# Side-chain swaps in a nanobody against a PLAT domain-containing protein

The target is a PLAT domain-containing protein from Bacteroidota.

Target sequence, possibly a single domain: MQELNDLELSLLEGLTAKYPQLQSHILFLKVSERKATGEGLDVTLEYVVFNNEFDDTNALFSNGENIEIKGLKEGLSYVIDVTMGQITSIEFSTYKEKWDGKLTDFKILKAE

Starting nanobody, numbered sequentially along the chain: QVQLQESGGGLVQAGGSLRLSCTTSGFDSYLYFISWFRQAPGEEREFVGAIRRRTGITDYADSVEGRFTISRDNAKNTFYLQMNSLKTEDTAVYYCARPAGVGPYPLRSAKDLVWGQGTQVTVSS

All structures and binding outcomes here come from computed predictions of the interface, not from measurements.

## Phenylalanine in place of Pro104

Pro104, in the binder's CDR3 loop, rests against the target's Phe61. What happens with phenylalanine there?

Computed binding goes up, and this variant becomes the parent sequence on which the next swap is made. Phe104 still meets Phe61 and also reaches the target's Leu15, Tyr19 and Ala59. The larger ring probably covers a hydrophobic patch that proline leaves partly bare.

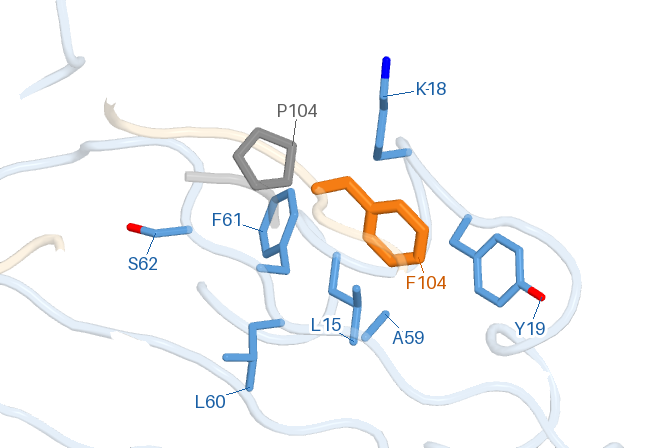
Phenylalanine (orange) in place of Pro104 (gray), with target residues in blue, including Leu15, Tyr19, Ala59 and Phe61. Each close-up shows one of several predicted models, with close polar atoms joined by dashes; some don't hold up in repeat predictions, and the text doesn't count them.

## Histidine in place of Gly103

Next door in CDR3, Gly103 forms a backbone-to-backbone hydrogen bond with the target's Ser62. How does histidine fare?

The swap is expected to hurt, so glycine stays. The variant has no reliable pose to explain why, though a side chain might crowd the closely paired backbones.

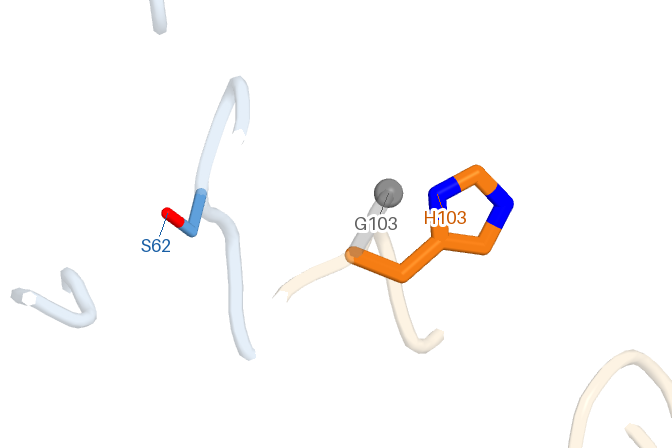
Histidine in place of Gly103, beside the target's Ser62.

## Phenylalanine in place of Gly103

What if Gly103, bonded to the target's Ser62, gives way to nonpolar phenylalanine?

Computed binding falls below that of the parent sequence, and the pose is again uncertain. With both polar and nonpolar rings disfavored, glycine's small size or backbone freedom may be what counts.

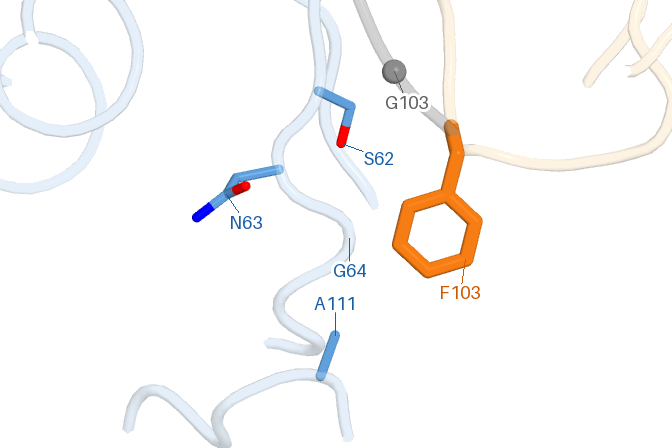
Phenylalanine in place of Gly103, with the target's Ser62, Asn63 and Gly64.

## Lysine in place of Phe33

Phe33, in the binder's CDR1, lies against the target's Leu60. What does lysine do here?

It sends computed binding sharply down, and Phe33 is kept. The new contacts cannot be assigned, but a charged group is probably a poor replacement for a ring that shields leucine from water.

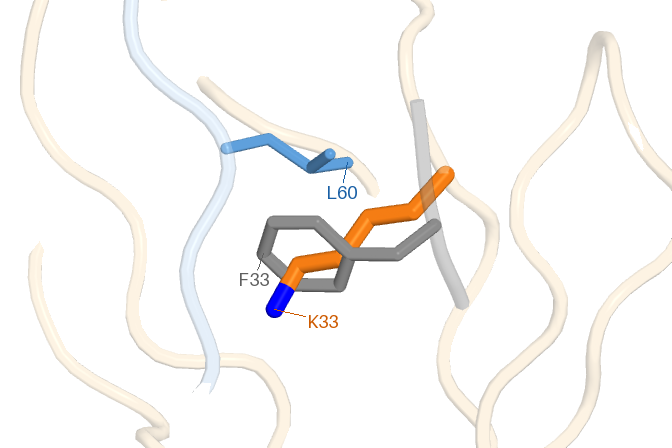
Lysine in place of Phe33, with the target's Leu60.

## Phenylalanine in place of Leu107

Leu107 in CDR3 leans on the target's Asn58, and their backbones share a hydrogen bond. How does the bulkier phenylalanine compare?

Computed binding goes down, leaving the parent sequence unchanged. No dependable pose emerges; perhaps a flat, rigid ring fits this spot less well than leucine's branched tip.

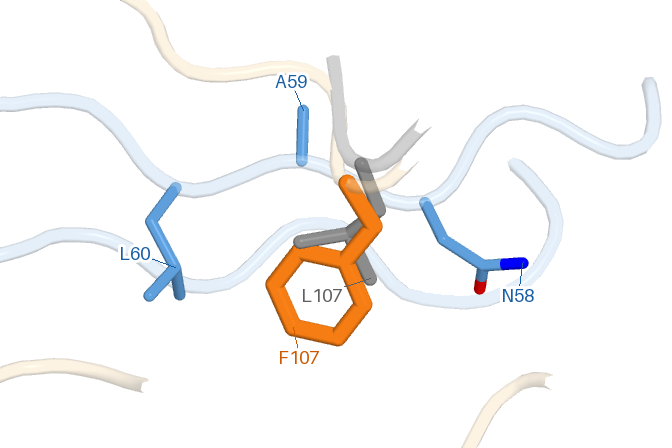
Phenylalanine in place of Leu107, with the target's Asn58, Ala59 and Leu60.

## Serine in place of Tyr105

Tyr105 in CDR3 pairs its backbone with that of the target's Leu60. What follows from shrinking it to serine?

This step is expected to hurt and is set aside. Serine has the same backbone groups, so tyrosine's side chain may contribute indirectly, but the variant's pose is too uncertain to show how.

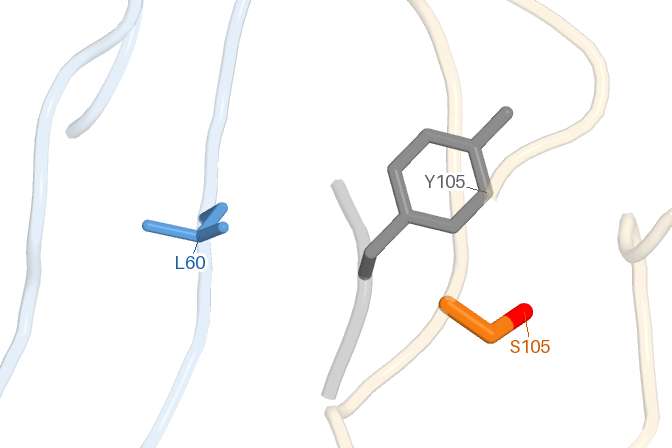
Serine in place of Tyr105, laid onto the parent sequence's pose beside the target's Leu60.

## Serine in place of Thr55

Thr55, in the binder's CDR2, has no lasting contact with the target. Does serine, one methyl group smaller, make a difference?

Computed binding rises, and Ser55 joins Phe104 in the parent sequence. The serine only grazes the target's Glu91, which hardly explains the gain. Losing the methyl might let the loop settle more easily.

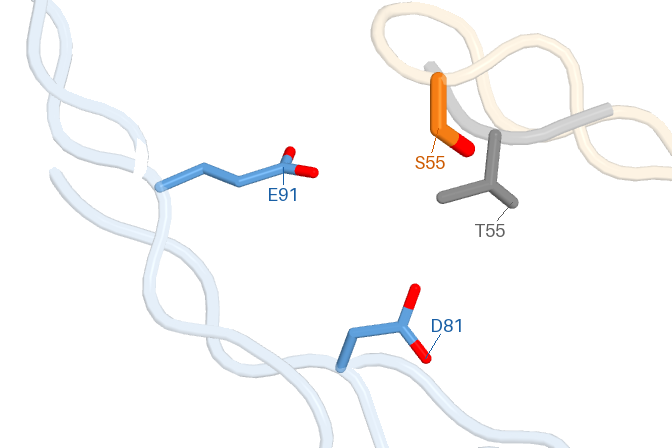
Serine in place of Thr55, with the target's Asp81 and Glu91.

## Serine in place of Arg54

Arg54 in CDR2 forms a salt bridge with the target's Asp42, lies along its Glu91, and hydrogen-bonds to its Ser93 and Phe92 backbone. What does serine bring here?

Computed binding drops, so arginine remains. Ser54 makes a hydrogen bond to the target's Glu91 but gives up arginine's contacts, presumably for lack of reach and charge.

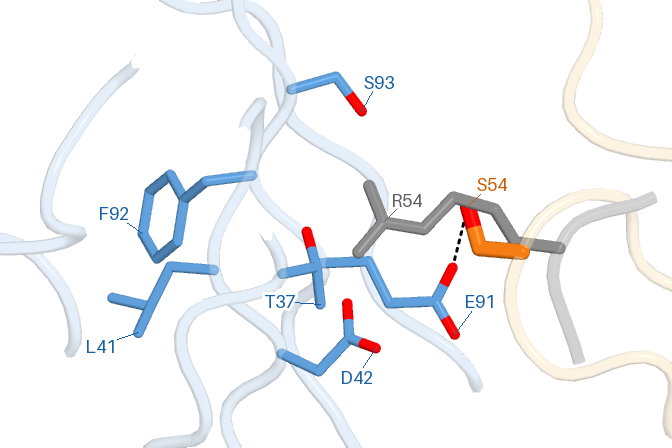
Serine in place of Arg54, with the target's Asp42, Glu91, Phe92 and Ser93.

## Arginine in place of Leu107

In the current parent sequence, Leu107 touches the target's Asn58 and Leu60 and holds its backbone bond to Asn58. How does a long, positive arginine fare?

It is expected to hurt badly and is not kept. The variant cannot be placed with confidence, but a charge probably suits the target's nonpolar Leu60 poorly.

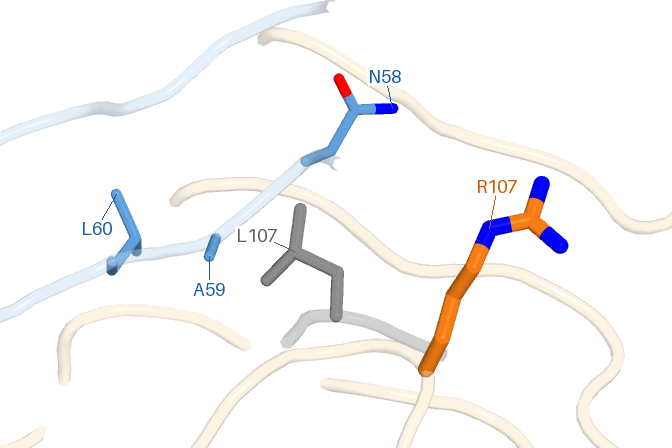
Arginine in place of Leu107, laid onto the parent sequence's pose near the target's Asn58, Ala59 and Leu60.

## Proline in place of Phe104

The binder's Phe104 spans the target's Leu15, Tyr19, Ala59 and Phe61. With Ser55 present, what does returning to proline do?

Computed binding falls steeply, and Phe104 stays. Proline retains only Phe61. Elsewhere, the binder's Tyr32, Arg54 and Val102 lose their respective contacts with the target's Ser62, Phe92 and Asn63, suggesting that the ring helps seat the wider interface.

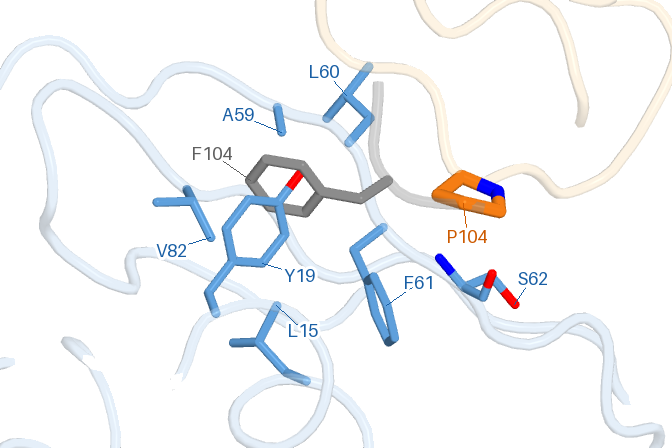
Proline in place of Phe104, with the target's Leu15, Tyr19, Ala59 and Phe61.

## Phenylalanine in place of Ser29 and arginine in place of Ile57

Ser29 in CDR1 just brushes the target's Ser77 and Tyr95, while Ile57 in CDR2 has no consistent target partner. What happens when they become phenylalanine and arginine, respectively?

Together the swaps are expected to help, and both enter the parent sequence. Phe29 settles against the target's Tyr95, and Arg57 makes a salt bridge to its Asp81 and a hydrogen bond to its Thr83. Aromatic packing and charge pairing are both plausible contributors, but this step cannot separate them.

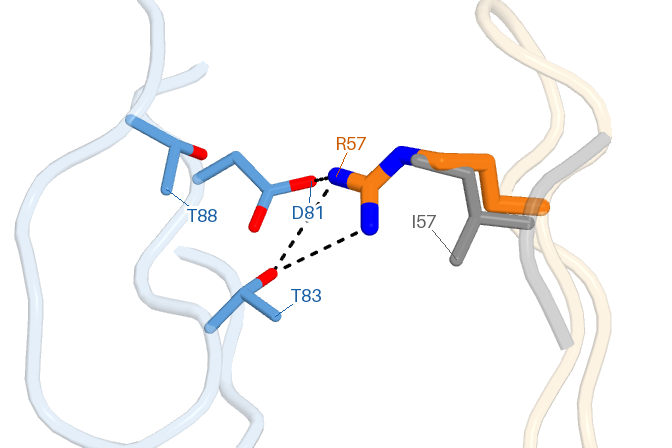
Arginine in place of Ile57, with the target's Asp81, Thr83 and Thr88.

## Valine in place of Tyr105

The binder's Tyr105 meets the target's Leu60 backbone to backbone. How does valine, a common residue in strands, compare?

Computed binding goes far down, so tyrosine is retained. The backbone bond survives, and the binder's Phe104 even gains a contact with the target's Thr57, so the contacts do not explain the loss. Tyrosine may support the loop's shape.

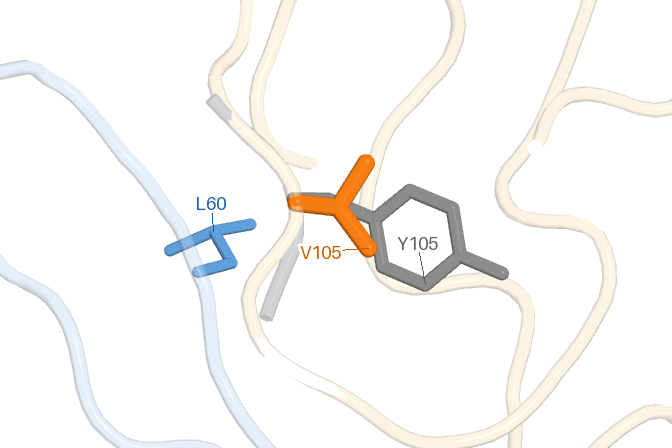
Valine in place of Tyr105, beside the target's Leu60.

## Leucine in place of Phe27

Phe27 in CDR1 sits against the target's Tyr95. What changes with leucine, hydrophobic but not aromatic?

The swap lowers computed binding and is dropped. Leu27 loses the packing with Tyr95 and only skims the target's Lys96. A broad ring probably reaches and covers the tyrosine better.

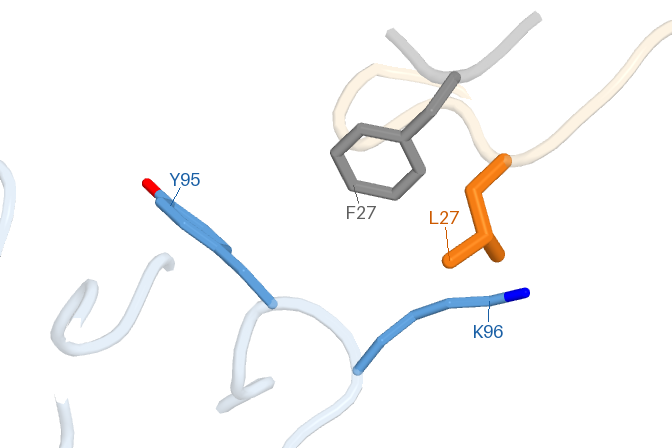
Leucine in place of Phe27, with the target's Tyr95 and Lys96.

## Valine in place of Phe104

How does valine do where the binder's Phe104 covers the target's Leu15, Tyr19, Ala59 and Phe61?

A large fall in computed binding leaves the parent sequence as it is. Val104 touches the target's Lys18, Tyr19 and Phe61 but misses Leu15 and Ala59. The binder's Arg52 gains packing against the target's Asp81, while its Arg57 and Val102 lose contacts with the target's Thr83 and Asn63, respectively. Like proline, valine seems too small for this patch.

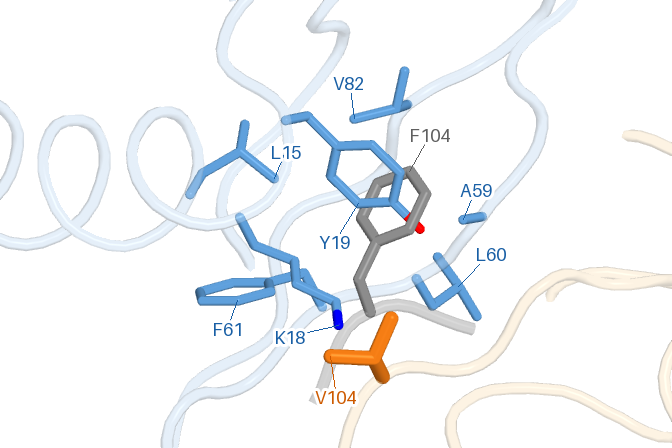
Valine in place of Phe104, with the target's Leu15, Lys18, Tyr19, Ala59 and Phe61.

## Glutamine in place of Arg52 and leucine in place of Arg54

In CDR2, Arg52 forms a salt bridge with the target's Asp81 and a hydrogen bond with its Thr83, while Arg54 engages the target's Asp42, Glu91, Phe92 and Ser93. What comes of glutamine at 52 and leucine at 54?

The pair is expected to hurt greatly, and neither swap is kept. No trustworthy pose results. Removing positive charges from an acidic surface is a likely cause, though each swap's share is unknown.

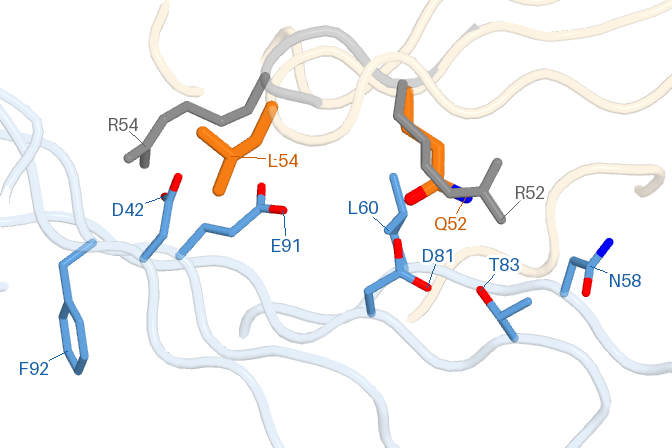
Glutamine in place of Arg52 and leucine in place of Arg54, laid onto the parent sequence's pose with the target's Asp42, Asp81, Thr83 and Glu91.

## Isoleucine in place of Tyr105

What does isoleucine do where the binder's Tyr105 pairs with the backbone of the target's Leu60?

Computed binding declines, and Tyr105 stays. The backbone bond persists, so the contacts again offer no explanation. Serine, valine and isoleucine all lack tyrosine's ring, which may help hold CDR3 in position.

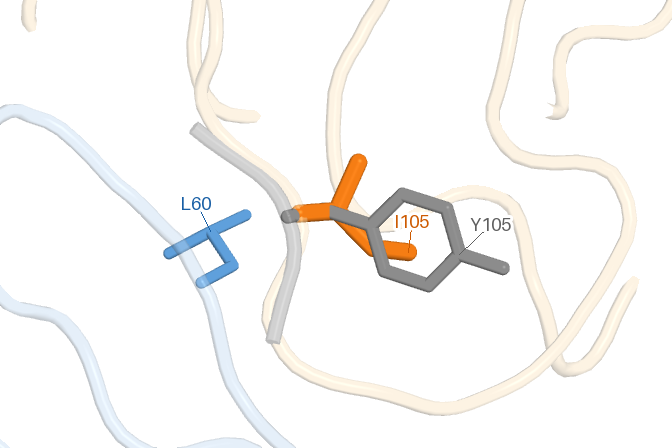
Isoleucine in place of Tyr105, beside the target's Leu60.

## Asparagine in place of Gly103 and aspartate in place of Leu107

The binder's Gly103 and Leu107 make backbone bonds to the target's Ser62 and Asn58, respectively, and the leucine also rests on Asn58 and Leu60. How do asparagine at 103 and aspartate at 107 fare together?

Computed binding plunges, and both are discarded. The pose is unresolved, and neither swap can be singled out. Asparagine may crowd the backbone pairing, while aspartate would bring a charge to a nonpolar contact.

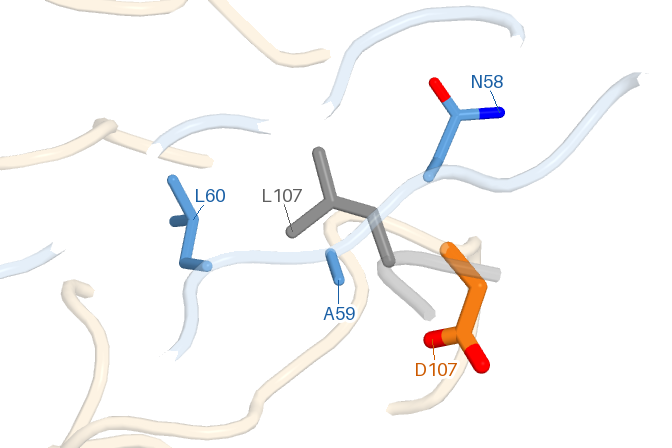
Aspartate in place of Leu107, with the target's Asn58, Ala59 and Leu60.

## Lysine in place of Arg54

The binder's Arg54 reaches the target's Asp42, Glu91, Phe92 and Ser93. What happens with lysine, which carries the same charge?

Computed binding goes down markedly, so arginine stays. Lys54 keeps the salt bridge to Asp42, the packing against Glu91 and the bond to Phe92's backbone, losing only the hydrogen bond to Ser93. Arginine's flat, forked end probably serves several partners better, although the contacts do not explain why lysine costs so much when serine's earlier loss is smaller.

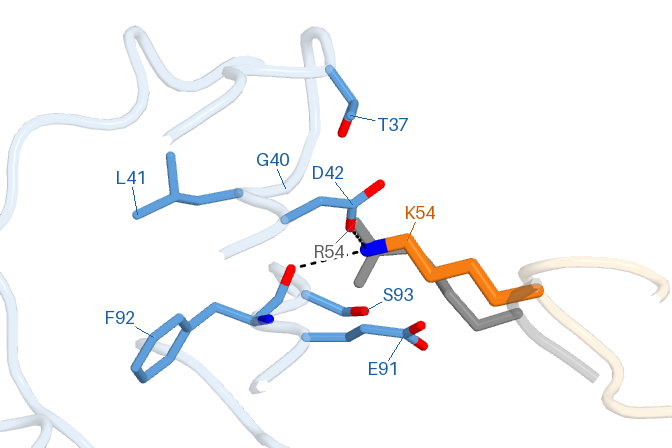
Lysine in place of Arg54, with the target's Asp42, Glu91, Phe92 and Ser93.

## The design with Phe29, Ser55, Arg57 and Phe104

The best design overall is: QVQLQESGGGLVQAGGSLRLSCTTSGFDFYLYFISWFRQAPGEEREFVGAIRRRSGRTDYADSVEGRFTISRDNAKNTFYLQMNSLKTEDTAVYYCARPAGVGFYPLRSAKDLVWGQGTQVTVSS

It carries phenylalanine in place of Ser29, serine in place of Thr55, arginine in place of Ile57 and phenylalanine in place of Pro104. Its computed binding is far above that of the start, and its interface is predicted with confidence.

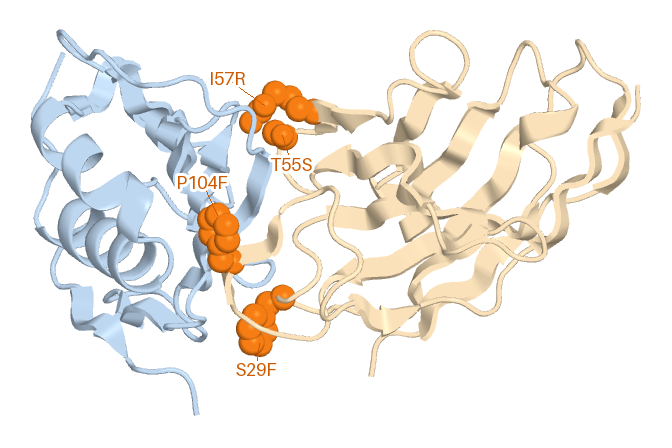
The whole final complex, with the target pale blue, the binder pale orange and side chains that differ from the start as orange spheres.

## What this target wants from a binder

The predictions favor a CDR3 whose backbone pairs with the target's Ser62, Leu60 and Asn58 through glycine at 103, tyrosine at 105 and leucine at 107. They also favor a large aromatic ring at binder position 104, covering the target's Leu15, Tyr19, Ala59 and Phe61.

In CDR2, the favored design has arginine at 54 facing the target's Asp42 and Glu91, a small serine at 55, and arginines at 52 and 57 facing the target's Asp81 and Thr83. In CDR1, phenylalanines at 27 and 29 meet the target's Tyr95, and another at 33 meets its Leu60. The evidence for binder positions 29, 52 and 57 comes only from paired swaps.

On the binder, the predictions argue against adding a side chain at 103, shrinking 104, removing the ring at 27 or 105, putting a ring at 107, or placing a charge at 33 or 107. At 54 they favor arginine itself, since keeping the charge alone does not preserve computed binding.